# Mutational analysis of a minibinder against an AIG2-like domain

The target is the gamma-glutamylcyclotransferase AIG2-like domain-containing protein of *Mycoplasmopsis fermentans*.

Target sequence: MKKYYIAYGSNLNSGHMENLCPSAKFLGKVILNNFSLSFEGEKDRCYLNIRKVKDKNIEVGVFELNDKDIFKLDEYEDYPFLYKKEDIEIELNSKKIKAFYYYMDCGYSPCKPNKEYVEMCLKGYQDCSIKKEQLREILYK

Starting binder: MSEDEEERREEALLRYEVALDYLFRRAAELARSDDPDNREHARDMFERAVRINERFVENDGLSADVLEEAYEEMKDDLRELKRLLGHPYA

Co-folded model of the target and the binder:
């Protein structure tokens, strides 16, 4: 069964994603309306999160995954502990599809990510033709 | 075996295989740490993974229940490996 995954961080990095999900197919970028990104974390770990925020829009990448890729990704994201999953309807190439994204639940705080993580995400943004300003803007908060 | 039970077993097998492969690869990465406590953790995780794998091989044709139990035995080590190795999430 085809499943669609929304990536907004380091999983946009093509080399990283090829290792993590070898059968994944990048389908393109889309705009998510009423979403924003933030760096959030627990203890000594700080990573990207996505939140529903009125009147904010972000660019994200969409991948087609098989079941084996999804099991690898769930394990990689420490699902369902650090990251939860949510389905949403998006429009890709004039077609409505159901896609899922990972998000951190309540109880995490804003934080400053390490340099290597940010560089990995920025490379992913470049790989997917997503505006780097989207990530840079949240780094100075 | 019913089709529903076969589907459950296939899902459990896939989840188990993915988790075990991850555990071996990341424990091997942790074993190269400069920190001797991390190297000891890696050895313990390797030993557990080997025992889990040997039990599975010796019981070919395992049920979904057994495969799910084997996965549950790995979960704490998987989480600890991500914590110790600095894992780039999302």
């Amino acid at each position: 069964m085809k499943k669609y995954y929304i990536a907004y961080g380091s999983n946009l990095n093509s080399g990283h994603m090829e290792n993590l999900c070898p059968s994944a197919k990048f389908l393109g970028k889309v705009i998510l309306n009423n979403f924003s990104l933030s760096f959030e974390g627990e203890k000594d770990r700080c990573y990207l999160n996505i939140r529903k925020v009125k009147d904010k829009n972000i660019e994200v990448g969409v991948f087609e995954l098989n079941d084996k890729d999804i099991f690898k990704l769930d394990e990689y994201e420490d699902y369902p502990f650090l990251y939860k999953k949510e389905d949403i309807e998006i429009e890709l190439n004039s077609k409505k599809i159901k896609a899922f994204y990972y998000y951190m639940d309540c109880g995490y705080s804003p934080c400053k990510p390490n340099k290597e993580y940010v560089e990995m995400c920025l490379k992913g943004y470049q790989d997917c033709s997503i505006k780097k300003e989207q990530l840079r803007e949240i780094l100075y908060k | 075996m019913s089709e529903d039970e076969e589907e459950r077993r296939e899902e459990a097998l896939l989840r188990y295989e993915v988790a075990l492969d991850y555990l071996f690869r990341r424990a091997a990465e942790l074993a190269r740490s400069d920190d001797p406590d991390n190297r000891e953790h890696a050895r313990d995780m390797f030993e557990r993974a080997v025992r889990i794998n040997e039990r599975f091989v010796e019981n070919d044709g395992l049920s979904a229940d057994v495969l799910e139990e084997a996965y549950e035995e790995m979960k704490d080590d998987l989480r600890e490996l991500k914590r110790l190795l600095g894992h780039p999430y999302a």

All structures and outcomes below are computed predictions, and binding has not been measured.

## Glu11Leu

Binder Glu11 lies in helix 1. Its contacts are unknown because the starting design, the initial reference, cannot be placed reliably on the target. Predicted binding of the Glu11Leu mutant is on par with that of the reference. Its placement is equally uncertain, and the mutation is dropped.

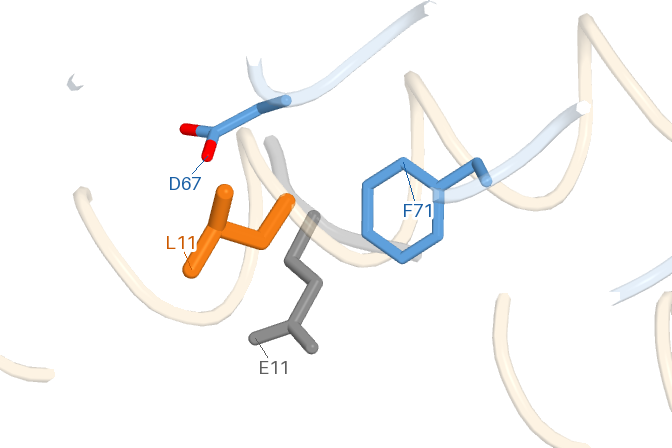
Glu11Leu near target Asp67 and Phe71, with the old side chain in gray, the new one in orange and target residues in blue. These views use one predicted model apiece and draw its polar contacts as dashes; the description keeps to bonds found in a majority of the models.

## Val18Ile + Lys75Glu

Binder Val18 in helix 1 and Lys75 in helix 3 likewise have no assignable contacts. With both mutations, the modelled interaction is reinforced, and this mutant becomes the reference. Ile18 rests against target Phe71 and Lys72, while binder Glu75 finds no lasting partner. The larger hydrophobic side chain may help seat helix 1, but the charge reversal could also contribute.

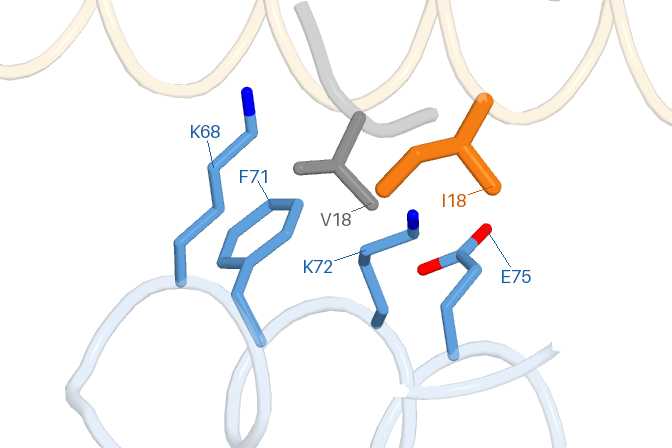
Val18Ile with target Lys68, Phe71, Lys72 and Glu75.

## Tyr22Phe

Binder Tyr22, in helix 1, has no consistent contact with the target. When its hydroxyl is removed, predicted affinity hardly moves, and Tyr22 stays. Phe22 only grazes target Tyr76. Target Glu75 loses binder Arg15 but gains contacts with binder Tyr71 and Lys82, changes that may offset each other.

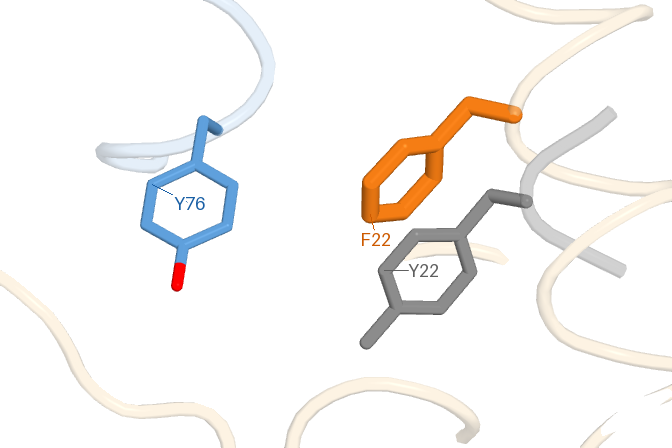
Tyr22Phe beside target Tyr76.

## Ala90Ser

The binder's C-terminal Ala90 nestles against target Tyr8 and Tyr83, and its backbone hydrogen-bonds to target Gly9, Ser10, Asn11 and Glu77. Ala90Ser is predicted to be highly detrimental to binding and is discarded. The binder no longer has a reliable position, suggesting that this site lacks room for even an added hydroxyl.

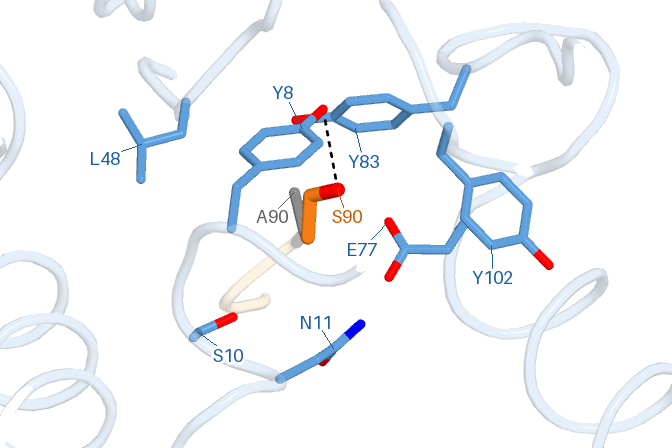
Ala90Ser among target Tyr8, Ser10, Asn11, Leu48, Glu77, Tyr83 and Tyr102.

## Tyr71Lys

Binder Tyr71, in helix 3, hydrogen-bonds to target Glu75. The model suggests that Tyr71Lys greatly enhances recognition of the target, making this mutant the reference. Lys71 forms a salt bridge with target Glu75, and binder Arg15 switches from that residue to target Asp74. Binder Lys82 gains a hydrogen bond to the backbone of target Glu75, and binder Glu75 now meets target Phe81. The added positive charge probably suits this acidic patch and lets neighboring side chains find better partners.

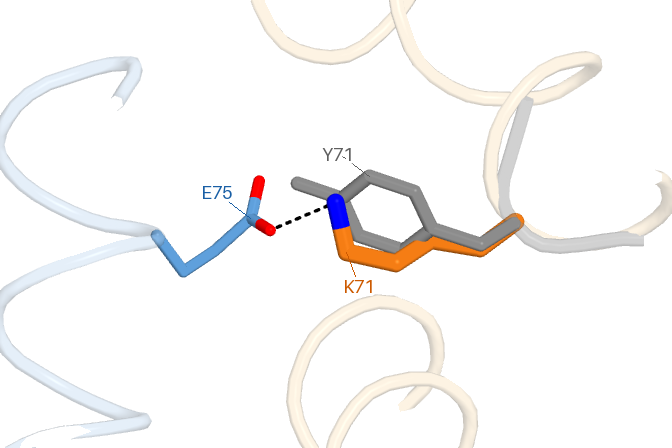
Tyr71Lys at target Glu75, with the old binder superposed on the new pose.

## Tyr22Glu

Binder Tyr22, still without a stable partner, is replaced by an acidic residue. Against the reference, predicted binding is about equivalent, and the mutation is not kept. Glu22 brushes target Glu75, and binder Glu75 leaves target Phe81. Neither tyrosine nor glutamate appears to contribute much here.

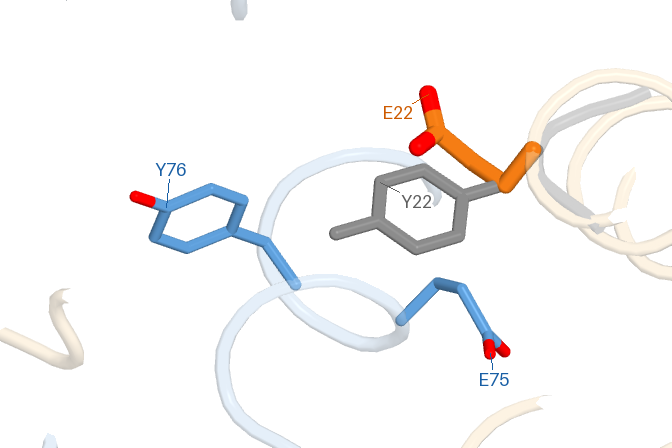
Tyr22Glu near target Glu75 and Tyr76.

## Glu11Gln

In the current reference, binder Glu11 lies against target Phe71. The Glu11Gln mutant is predicted to bind more weakly and is rejected. Gln11 keeps that contact, but the salt bridge between binder Arg15 and target Asp74 disappears. In this pose, the negative charge may help orient Arg15, one helical turn away. The earlier leucine mutant, lacking a defined pose, does not test this idea.

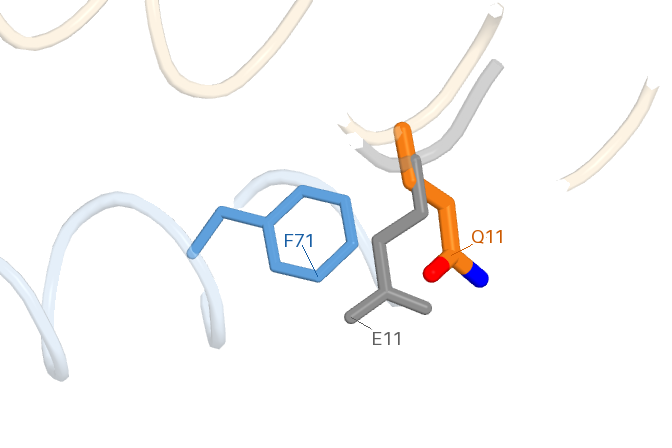
Glu11Gln beside target Phe71.

## Ala90Lys

Binder Ala90, held between target Tyr8 and Tyr83, is exchanged for a long, charged residue. The computed interaction is severely undermined, so alanine remains. Lys90 makes only glancing contact with target Tyr47 and Tyr117, and the terminal hydrogen bonds are lost, as are those from binder Pro88 to target Ser10 and Tyr76. New contacts elsewhere, including a salt bridge from binder Lys82 to target Asp78, do not compensate. As with serine, the site seems too tight for the side chain.

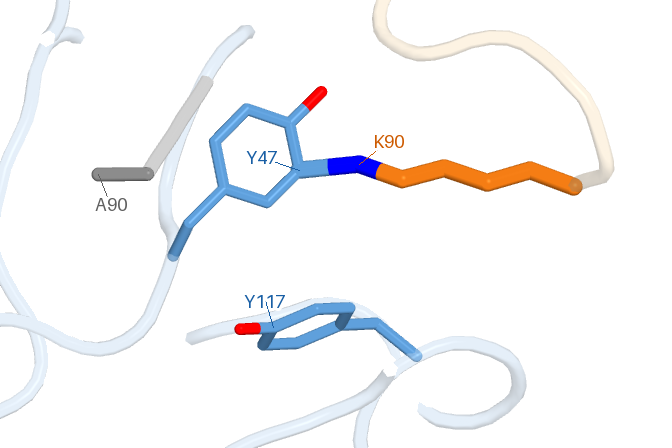
Ala90Lys with target Tyr47 and Tyr117, with the old binder superposed on the new pose.

## Leu14Phe

Binder Leu14, in helix 1, contacts target Lys68 and Phe71. Under Leu14Phe, predicted affinity falls, and the reference is unchanged. Phe14 reaches target Phe71 but not Lys68. Leucine's branched shape probably fits this surface better than a flat, rigid ring.

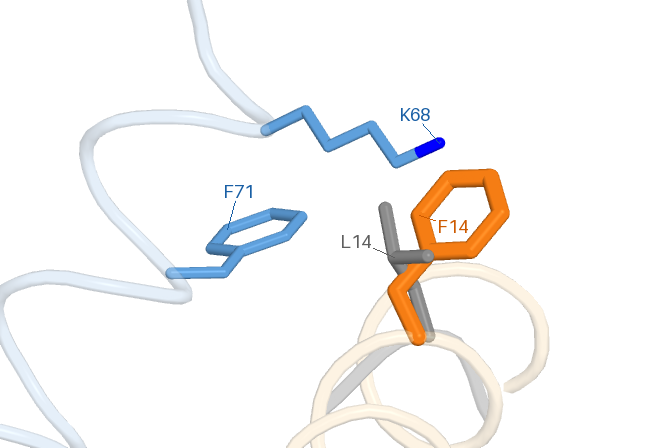
Leu14Phe with target Lys68 and Phe71.

## Arg15Met

Binder Arg15, in helix 1, lies along target Phe71 and forms a salt bridge with target Asp74, although it is also close to the like-charged target Lys85. Arg15Met is predicted to harm binding severely and is discarded. The mutant cannot be placed with confidence. Methionine offers a long nonpolar chain but no charge, so the salt bridge probably outweighs any repulsion from Lys85.

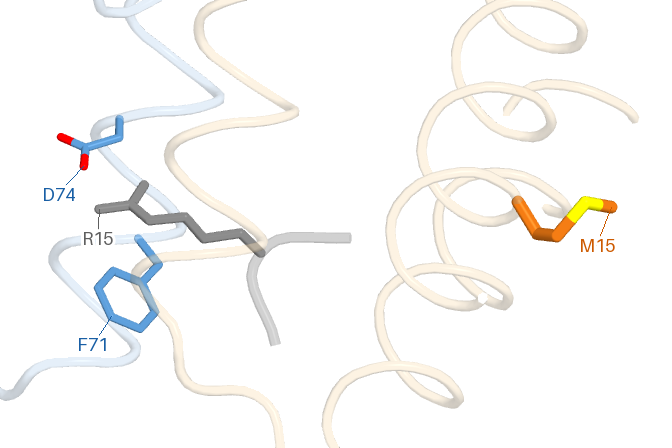
Arg15Met near target Phe71 and Asp74, with the mutant superposed on the reference pose.

## Glu75Gln

Binder Glu75, in helix 3, leans on target Phe81. The model suggests that Glu75Gln has little effect on recognition, and glutamate is retained. Gln75 makes the same contact, which appears to need no negative charge.

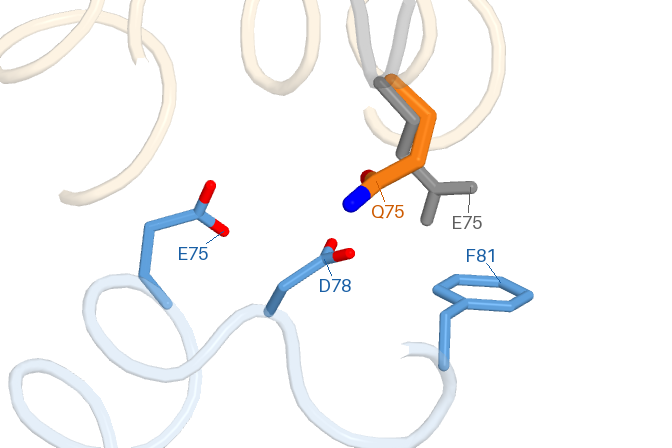
Binder Glu75Gln with target Glu75, Asp78 and Phe81.

## Ile18Val + Tyr89Trp

Binder Ile18 contacts target Phe71 and Lys72. Binder Tyr89, in the C-terminal tail, sits among target Tyr47, Glu77, Leu82 and Tyr83, with backbone hydrogen bonds to target Ser10 and Tyr117. Relative to the reference, predicted binding of the double mutant is far weaker, and neither mutation is kept.

Val18 has the same partners as isoleucine. Trp89 instead lies against target His16, Tyr117 and Met120, and binder Pro88 loses its backbone hydrogen bonds. The indole may be too large for the original site, although the two mutations are not separated here.

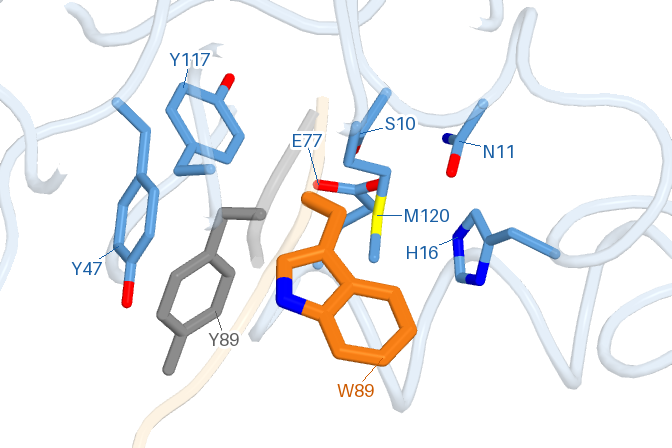
Tyr89Trp with target Ser10, Asn11, His16, Tyr47, Glu77, Tyr117 and Met120.

## Ala19Tyr

Binder Ala19, in helix 1, makes marginal contact with target Glu75. The Ala19Tyr mutant is predicted to bind much more weakly than the reference and is rejected. Tyr19 gains no stable partner, binder Glu75 leaves target Phe81, and binder Ala90 loses its hydrogen bond to target Asn11. The bulky ring may shift the whole binder, though the contacts do not establish this.

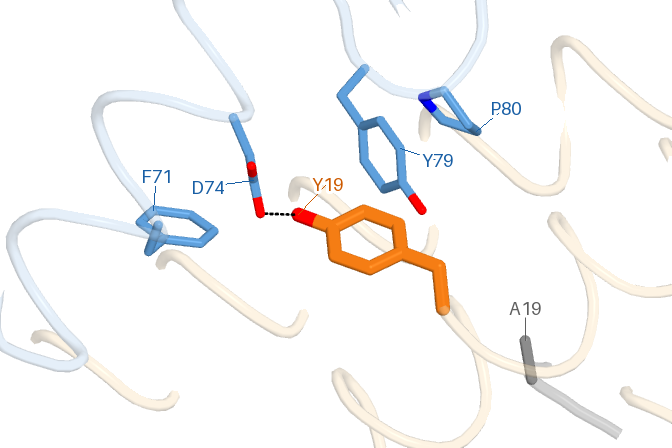
Ala19Tyr near target Phe71, Asp74, Tyr79 and Pro80, with the old binder superposed on the new pose.

## Tyr89His

Binder Tyr89, surrounded by target Tyr47, Glu77, Leu82 and Tyr83, is exchanged for a smaller ring. The modelled interaction is essentially undisturbed, and tyrosine stays. His89 keeps the same partners and adds a hydrogen bond to target Glu77. Among other shifts, binder Pro88 and Ala90 lose their hydrogen bonds to target Ser10, while binder Lys82 pairs with target Asp78. Histidine apparently fits the site, with gains and losses roughly balanced.

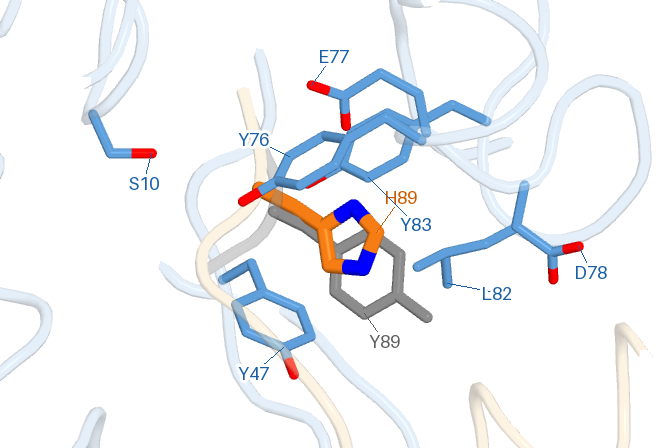
Tyr89His among target Ser10, Tyr47, Tyr76, Glu77, Asp78, Leu82 and Tyr83.

## Tyr22Phe in the Lys71 background

Binder Tyr22, which does not engage the target steadily, again loses its hydroxyl, now with Lys71 present. Predicted affinity rises, and this mutant becomes the reference. Phe22 packs against target Glu75 and Tyr76, although binder Lys82 loses a salt bridge to target Glu75. The same mutation was neutral earlier, so the pose adopted with Lys71 probably brings the nonpolar ring within useful reach.

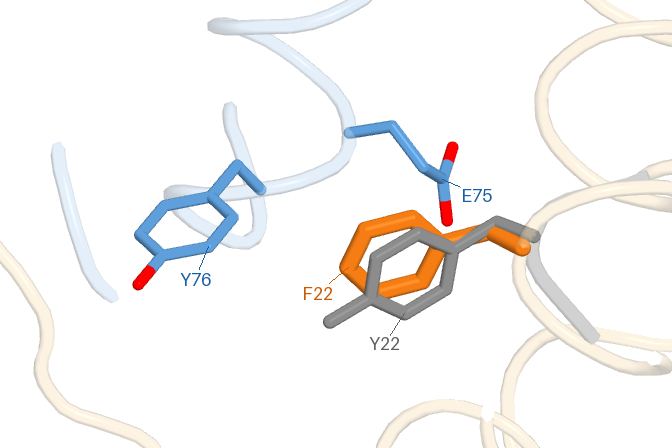
Tyr22Phe with target Glu75 and Tyr76.

## Phe56Tyr + Lys82Arg

Binder Phe56, in helix 2, has no regular target contact, while binder Lys82, in helix 3, hydrogen-bonds to the backbone of target Glu75. Together, the mutations are predicted to be about neutral for binding and are not adopted. Tyr56 also has no steady partner. Arg82 keeps the hydrogen bond and adds salt bridges to target Glu75 and Asp78. The contacts do not explain why these additions bring no net gain.

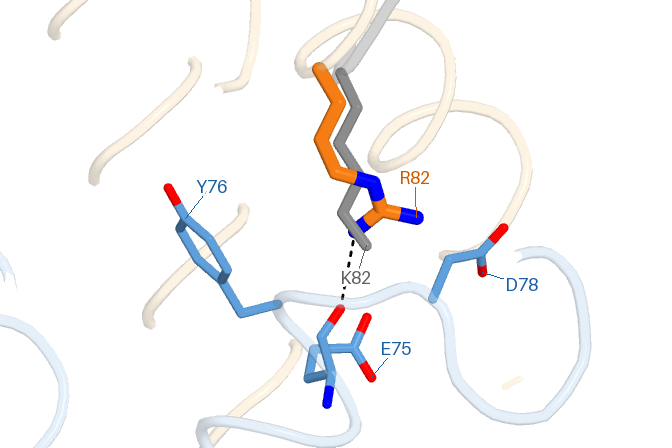
Lys82Arg with target Glu75, Tyr76 and Asp78.

## Final design

The best design carries Val18Ile + Tyr22Phe + Tyr71Lys + Lys75Glu. It has a confidently modelled interface and is predicted to bind far better than the starting design.

Final binder: MSEDEEERREEALLRYEIALDFLFRRAAELARSDDPDNREHARDMFERAVRINERFVENDGLSADVLEEAKEEMEDDLRELKRLLGHPYA

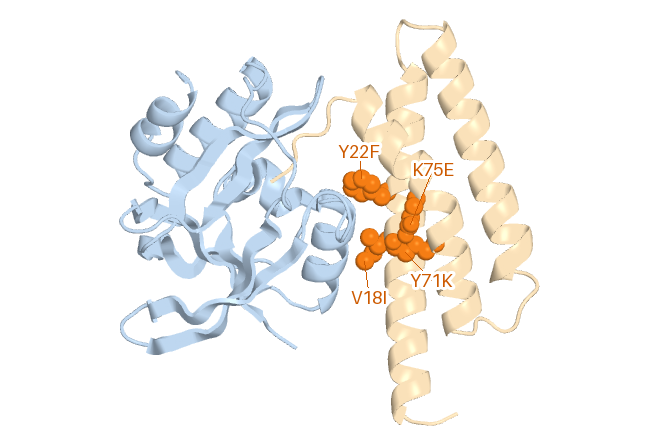
The final complex, with the target in pale blue, the binder in pale orange and the side chains that differ from the start as orange spheres.

## What the target favors

The predictions favor a binder tail, His87 to Ala90, that is anchored largely through backbone hydrogen bonds to target Gly9 to Asn11, Tyr47, Tyr76, Glu77 and Tyr117. Alanine is preferred at binder position 90, and either tyrosine or histidine fits at 89.

On binder helix 1, the predictions favor Leu14 and Ile18 against target Phe71, and Phe22 against target Tyr76 once Lys71 is present. The target's acidic patch calls for positive partners: binder Arg15 for Asp74, Lys71 for Glu75 and Arg79 for Asp78, the last untested by mutation. Glutamate is preferred over glutamine at binder position 11, whereas either serves at 75.

The changes to avoid in the binder are enlarging Ala90, placing aromatic bulk at 14 or 19, removing the charge of Arg15 and, less certainly, introducing tryptophan at 89.